# Designing a minibinder against a DUF1579 protein

A tyrosine, following a glycine and a proline in a loop, marks the binding site on this target, a DUF1579 domain-containing protein from a Gemmatimonadota bacterium. All structures here are predicted, and each outcome reflects a model's assessment of the interface, not a measurement.

Target: MSEIKSVVRSSLGLAAALALLIFPRPALGQQAQQSPCGDEAHRQFDFWVGTWEVSNAQGDVVGTNEISSILGGCVLLEEWQSAGPYAGKSLNMYDAANDKWHQTWVDNGGLLLELDGKLVDGNMVMKGRRPGQDGTEVLHRITWAPLEDGDVRQTWDTSGDDGQTWTTQFDGLYTPKE

Starting binder: DDDDDLDDISYDDFMKLIFAAFFGGDNGLSPDEIIEALQSVVDNSERESDLAKEILDWFKEFVKKKRKR

Backbone model:
């Protein structure tokens, strides 16, 4: 067991953490600590914030996406503009009462898509369901993976058989625009 | 008026078509199949006809540009 060395180091950290809990003192980030949405859980999706050029697996530019932090850091607003006329927006927030992330997507085709998810091994993974054409439900799974260079990879998969098989509908690379 | 929405293309089918048009490649539809499907939406959908026509016009030009290169 390698926890013995961590326990020795943690004894000093434990005393400091306990003092902070009893008398919380503001640090350099006082405004962030006062924000209802300034904690670490609300920052889990911040890697997606930016203005992005988005390309598919073949290297074609398929659109631009602007993700901004709004409402004091409580919500990430997505504004997607495809290379053509298709466009959509989403609101993304950490629902602390249920310990999960939520996205509501709307677009200029009239879609409403609602997704819930969480961070899994450093990737944001969200899932949702919608009715399909023959009365069966379609599962949507979207994964955002932060890459080491600051890029983001996004995959969008669907399943018409309740998750037994998946078809990738989009596999895209976000690179900073400008 | 109300019954037209019940017979219209489902959003999931239209979204698959949108993704095929913009993200292309290996998702199982050829450009001609995508054009035919978009044309069908233009012709038959009350709700999505206008957007489908804009996507169709864009997609025809996108395919044309890719073939020149």
């Amino acid at each position: 067991m390698s926890e013995i060395k961590s326990v020795v180091r943690s004894s000093l950290g434990l005393a400091a953490a306990l003092a902070l809990l009893i008398f919380p003192r503001p640090a350099l980030g006082q405004q962030a600590q006062q924000s209802p949405c300034g904690d670490e859980a609300h920052r889990q999706f911040d890697f997606w914030v930016g203005t992005w050029e988005v390309s598919n697996a073949q290297g074609d530019v398929v659109g631009t996406n602007e993700i901004s932090s709004i409402l004091g850091g409580c919500v990430l607003l997505e504004e997607w503009q495809s290379a053509g006329p298709y466009a959509g927006k989403s609101l993304n927030m950490y629902d602390a009462a249920n310990d999960k992330w939520h996205q509501t997507w709307v677009d200029n085709g009239g879609l409403l898509l609602e997704l819930d998810g969480k961070l899994v091994d450093g990737n944001m993974v969200m899932k949702g369901r919608r009715p399909g054409q023959d009365g069966t439900e379609v599962l949507h799974r979207i994964t955002w993976a932060p890459l080491e260079d600051g890029d983001v990879r996004q995959t969008w998969d669907t399943s018409g058989d309740d998750g037994q098989t998946w078809t990738t509908q989009f596999d895209g690379l976000y690179t900073p625009k400008e | 008026d109300d019954d037209d929405d019940l017979d219209d293309i489902s959003y999931d089918d239209f979204m698959k078509l949108i993704f095929a048009a913009f993200f292309g490649g290996d998702n199982g539809l050829s450009p001609d199949e995508i054009i035919e499907a978009l044309q069908s939406v233009v012709d038959n959908s009350e709700r999505e006809s206008d957007l489908a026509k804009e996507i169709l016009d864009w997609f025809k030009e996108f395919v044309k540009k890719k073939r020149k290169r």

The 69-residue binder meets the target through helices 1 and 3. Swaps always refer to binder residues, and each mutant is made from, and compared with, the running best.

## 1. Phe19Met, Phe62Asp

These swaps weaken the modelled interaction, and no reliable pose emerges. Phe19 in helix 1 originally rests on the target's Trp156 and Gln169, and Phe62 in helix 3 on its Asp60. An aspartate beside Asp60 may be repelled, though losing either ring could also matter.

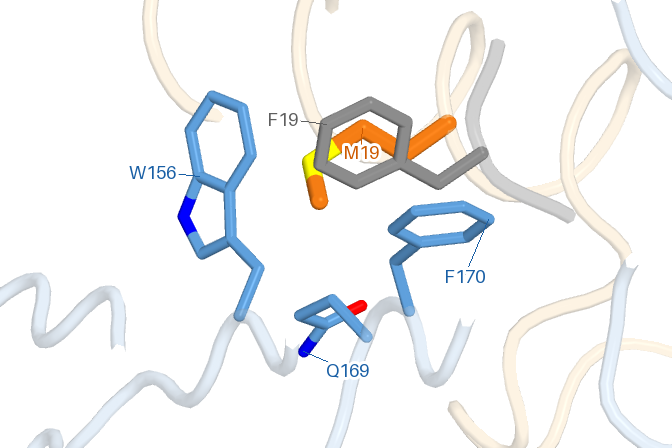
Phe19Met near target Trp156, Gln169 and Phe170, with the old side chain gray, the new one orange and target residues blue. In every panel, a dashed line is a polar contact in that particular model; only those that persist from model to model count as bonds in the text.

## 2. Tyr11Leu, Phe19Asn, Phe22Glu

With these helix 1 swaps, the modelled interaction gets much stronger. Phe22 lies against the target's Ser82 and Gly84 to Tyr86, whereas Glu22 hydrogen-bonds to Ser82 and the backbone of Gly84 and Tyr86. A carboxylate plausibly satisfies polar groups that a ring only covers.

Asn19 keeps the contact with target Trp156 and hydrogen-bonds to the Gln169 backbone. Leu11 keeps target Leu111 and adds Gly110, while the binder's Phe23 gains Tyr86. No single swap can be credited, and all three enter the running best.

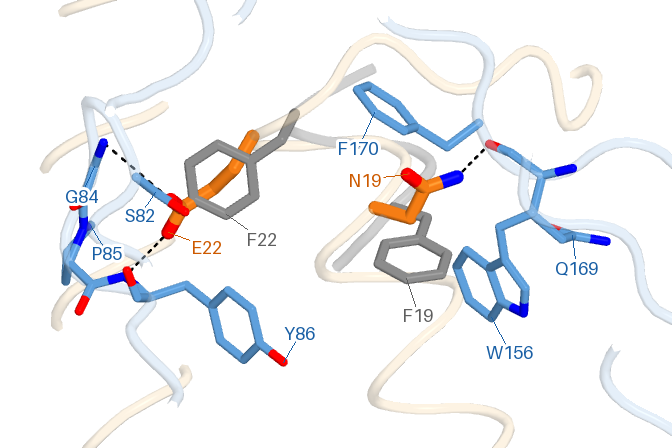
Phe22Glu and Phe19Asn with target Ser82, Gly84 to Tyr86, Trp156, Gln169 and Phe170.

## 3. Leu11Ile, Leu51Met

The modelled interaction becomes much weaker. Ile11 only grazes the target's Gly110 and Leu111, where leucine sits snugly, and the binder's Met15 loses Trp156. In helix 3, Met51 keeps target Asn108 and adds Tyr86. Isoleucine's branching near the backbone may fit poorly, but the swaps are not tested separately.

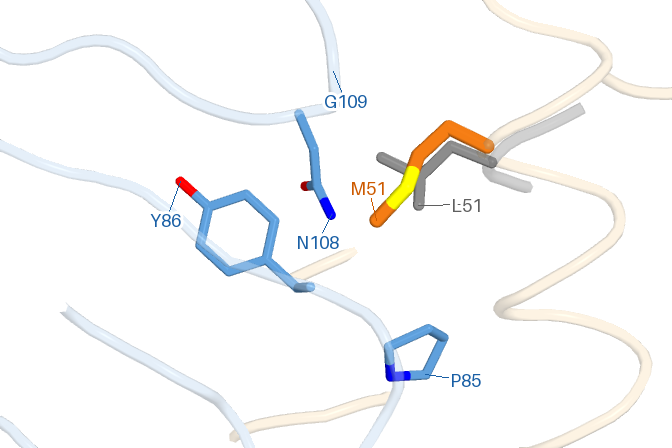
Leu51Met with target Pro85, Tyr86, Asn108 and Gly109.

## 4. Glu48Phe, Lys53Gln

This helix 3 pair strengthens the modelled interaction. Neither original residue holds a steady contact in the running best. Phe48 just brushes the target's Gly109 and Gln53 stays clear, while the binder's Asp12 and Met15 lose packing against Arg130 and Trp156, respectively. The contacts do not explain the gain. Both swaps join the running best.

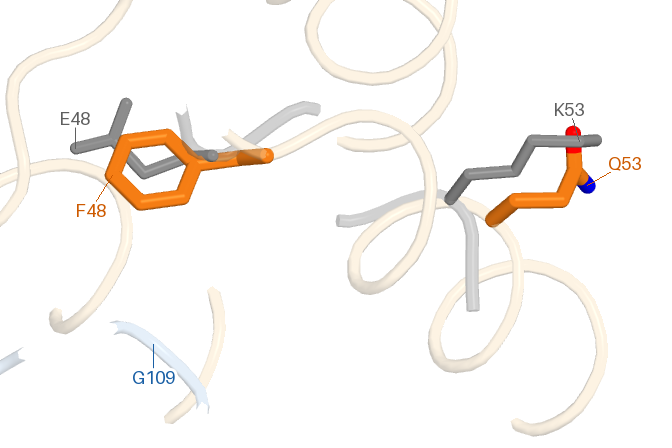
Glu48Phe and Lys53Gln with target Gly109.

## 5. Gly25Ala, Ile34Leu

Here the modelled interaction weakens sharply. Gly25, in a binder loop, skims the target's Gln169, and alanine loses that touch. Position 34 in helix 2 has no lasting contact with either side chain. So small a contact change leaves the drop unexplained.

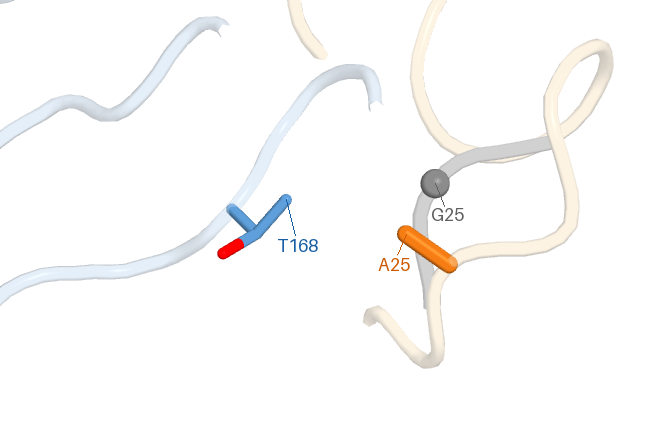
Gly25Ala near target Thr168, with the old binder laid onto the new pose.

## 6. Lys16Asp, Ile55Val

The result is a weaker modelled interaction. Position 16 in helix 1 stays off the target before and after. Val55 in helix 3 still meets the target's Pro85, but with one carbon fewer than isoleucine it may cover the nonpolar ring less well.

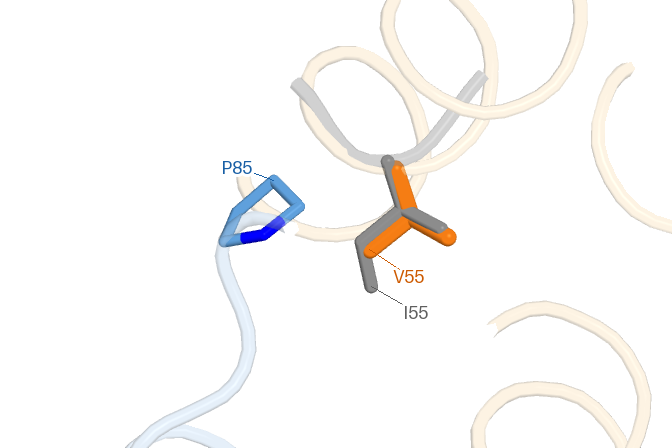
Ile55Val beside target Pro85.

## 7. Asp13Gly, Lys16Asp

The modelled interaction is about unchanged. Asp13 in helix 1 gives up its hydrogen bond to the target's Gln133, which Gly13 and Asp16 only graze. That bond appears dispensable here. The running best stands.

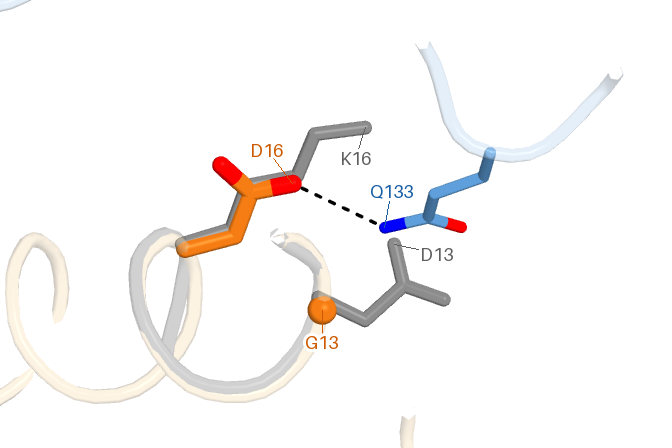
Asp13Gly and Lys16Asp with target Gln133.

## 8. Lys16Asp, Gly25Ala

This pair leaves the modelled interaction much as it is. Asp16 finds no steady partner, and Ala25 skims the target's Gln169 as glycine does. With Lys16Asp tolerated again, Ile55Val looks the likelier cause of the loss in mutant 6.

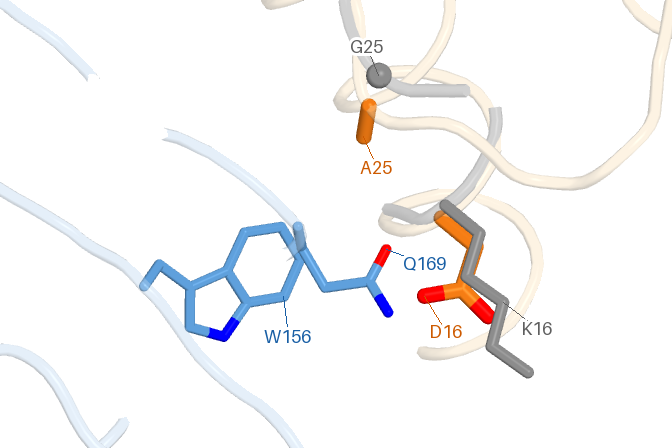
Gly25Ala and Lys16Asp with target Trp156 and Gln169.

## 9. Asp13Glu, Glu22Arg, Glu54Arg

The modelled interaction gets far weaker, with no dependable pose. In the running best, Asp13 bonds to the target's Gln133, Glu22 bonds to Ser82 and the Tyr86 backbone, and Glu54 in helix 3 leans on Pro85. Arginine cannot accept hydrogen bonds as glutamate does, making position 22 a plausible, though unisolated, cause.

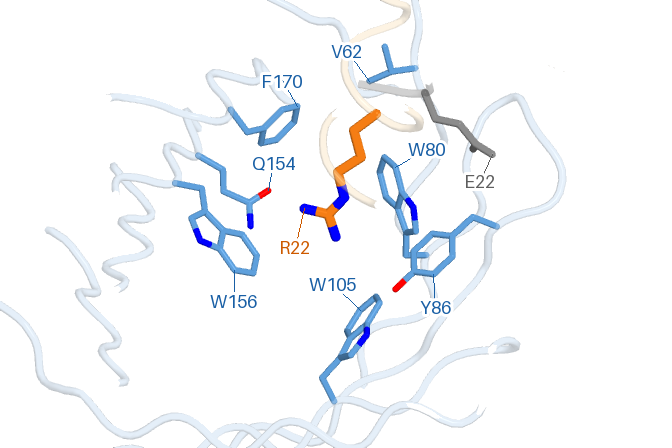
Glu22Arg with target residues including Val62, Trp80, Tyr86, Trp156 and Phe170.

## 10. Leu11Trp, Phe23Met, Ile55Val

Together these greatly weaken the modelled interaction. Trp11 keeps the target's Leu111 but trades Gly110 for Arg130. Met23 in helix 1 retains a backbone hydrogen bond to target Asn56 and contacts with Val62, Trp80 and Phe170, but loses Tyr86. Val55 stays on Pro85.

Elsewhere, the binder's Asp12 gains Arg130 and His140, Met15 regains Trp156, and Asp13 loses Gln133. The added contacts evidently do not compensate, perhaps because a flat ring at 23 fits its largely aromatic surroundings better.

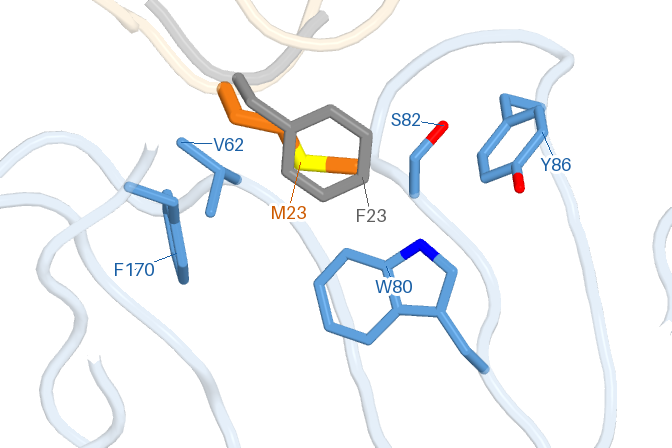
Phe23Met among target Val62, Trp80, Ser82, Tyr86 and Phe170.

## 11. Lys16Asp, Gly25Ala, Lys68Ala

Little changes in the modelled interaction. Position 25 still brushes the target's Gln169, and neither position 16 nor position 68, at the end of helix 3, engages the target. Both lysines seem expendable, but the swaps are not kept.

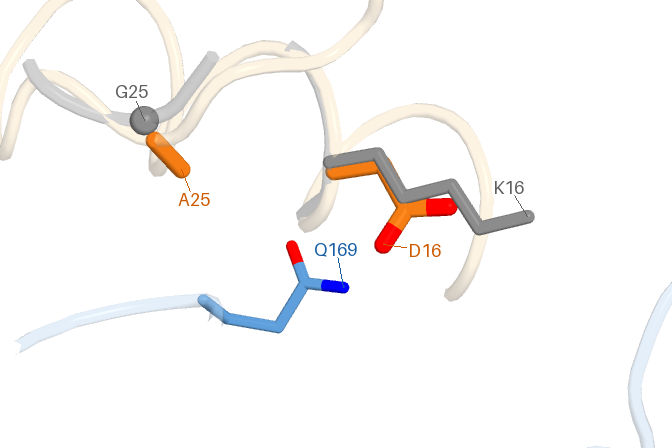
Gly25Ala and Lys16Asp with target Gln169.

## 12. Ser30Thr, Asp32Glu

The modelled interaction holds steady. These conservative swaps, in a loop and helix 2 respectively, preserve a hydroxyl and a negative charge. Neither position makes a lasting target contact before or after.

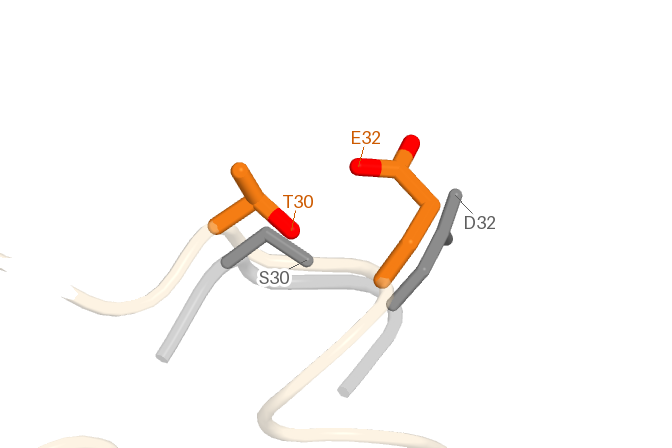
Ser30Thr and Asp32Glu, with no target residue close enough to draw.

## 13. Glu22Tyr, Leu51Val

A much weaker modelled interaction follows, without a trustworthy pose. The swaps remove the carboxylate bonded to the target's Ser82 and Tyr86 backbone and shorten the side chain resting on Asn108. Since the starting design docks with Phe22, an aromatic ring alone may not explain the result.

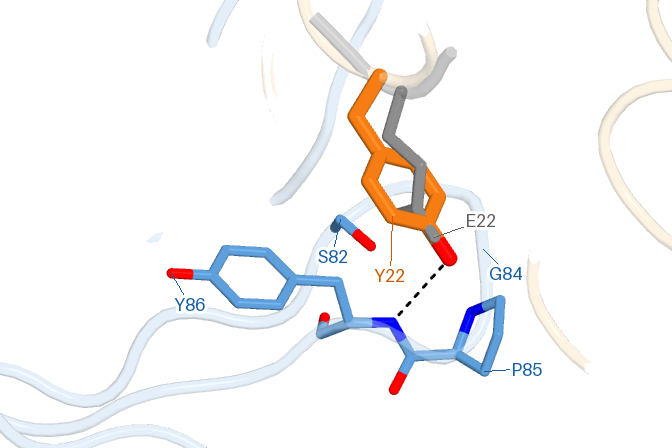
Glu22Tyr with target Ser82, Gly84, Pro85 and Tyr86.

## 14. Lys16Asp, Ile34Leu, Lys65Arg

These swaps make no appreciable difference to the modelled interaction. None of the positions, including 65 in helix 3, holds a contact with either side chain. Both swaps from mutant 5 are thus tolerated in other combinations, so neither can be blamed alone.

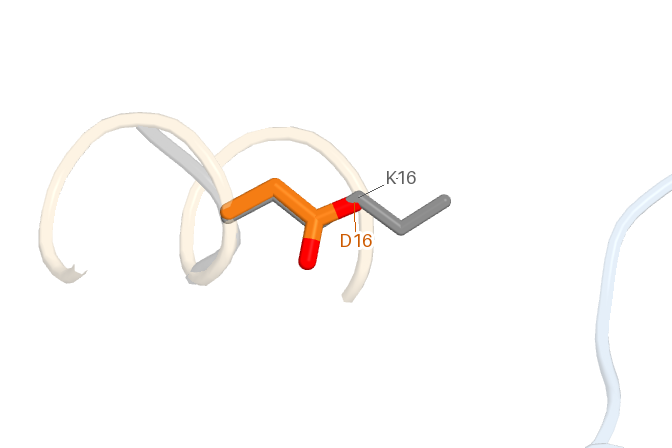
Lys16Asp, with no target residue close enough to draw.

## 15. Leu51Glu, Trp58Asn, Phe62Met

The modelled interaction weakens greatly, and the binder's placement becomes uncertain. In the running best, Trp58 in helix 3 covers the target's Ala83 to Pro85 and hydrogen-bonds to the Ala83 backbone. Leu51 rests on Asn108, and Phe62 grazes Asp60. Asparagine cannot match the indole's broad surface, a likely contributor among the three changes.

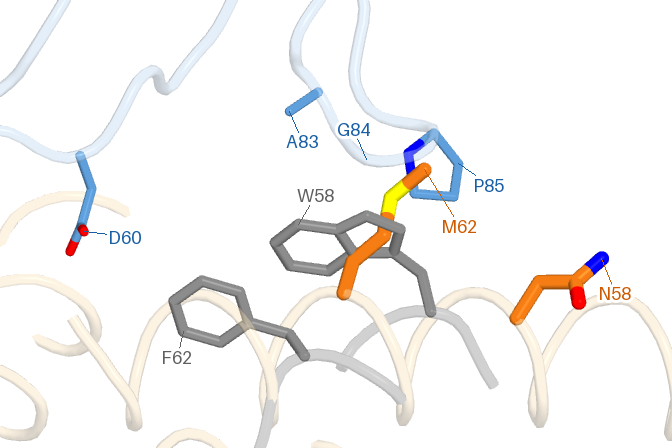
Trp58Asn and Phe62Met with target Asp60 and Ala83 to Pro85, the mutant laid onto the earlier design's pose.

## 16. Ile18Ala, Phe62Arg

This pair makes the modelled interaction much weaker. Ile18 in helix 1 sits against the target's Tyr86, and alanine loses that contact. Arg62 turns a glancing touch on target Asp60 into a salt bridge. The new charge pair apparently cannot offset the loss of nonpolar bulk at one or both positions.

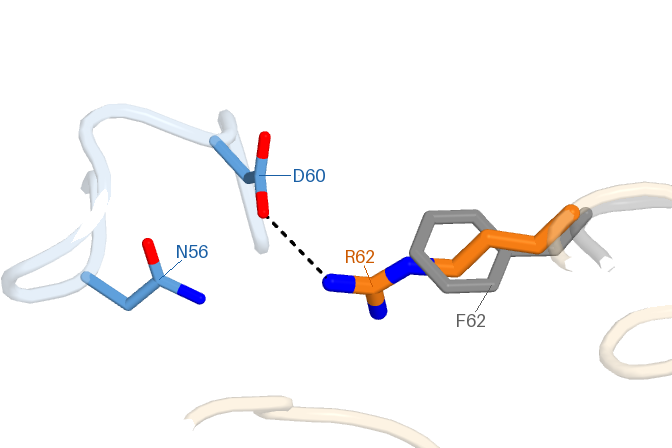
Phe62Arg with target Asn56 and Asp60.

## What the target wants

The best design is mutant 4, carrying Tyr11Leu, Phe19Asn, Phe22Glu, Glu48Phe and Lys53Gln. Its interface is confidently predicted, and its modelled interaction is much stronger than that of the starting binder.

Final binder: DDDDDLDDISLDDFMKLINAAEFGGDNGLSPDEIIEALQSVVDNSERFSDLAQEILDWFKEFVKKKRKR

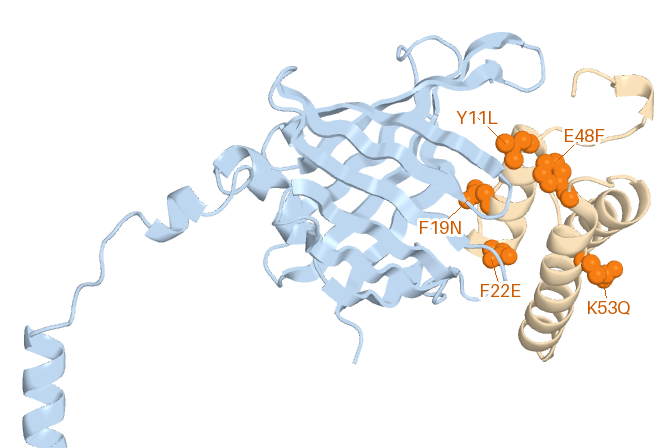
The final complex, with the target pale blue, the binder pale orange and side chains that differ from the start as orange spheres.

The predictions favor a binder that surrounds the target's Ala83 to Tyr86 loop with both polar and nonpolar groups. Glu22 accepts hydrogen bonds from Ser82 and the loop backbone. Ile55 and Trp58 cover Pro85, Met15 and Ile18 rest on Tyr86, and aromatic Phe23 links Tyr86 to Val62, Trp80 and Phe170.

Around this center, they favor leucines at binder positions 11 and 51, against target Leu111 and Asn108, and a small polar Asn19 beside Trp156. The binder's Asp12 and Lys66 form salt bridges with Arg130 and Asp60, although neither is tested by a swap.

Because swaps come in groups, individual preferences remain inferences. The predictions argue against shrinking binder positions 18, 55 or 58, or replacing Leu11, Glu22, Phe23, Leu51 or Phe62. An extra contact or salt bridge appears to be a poor trade for close packing around the target's loop.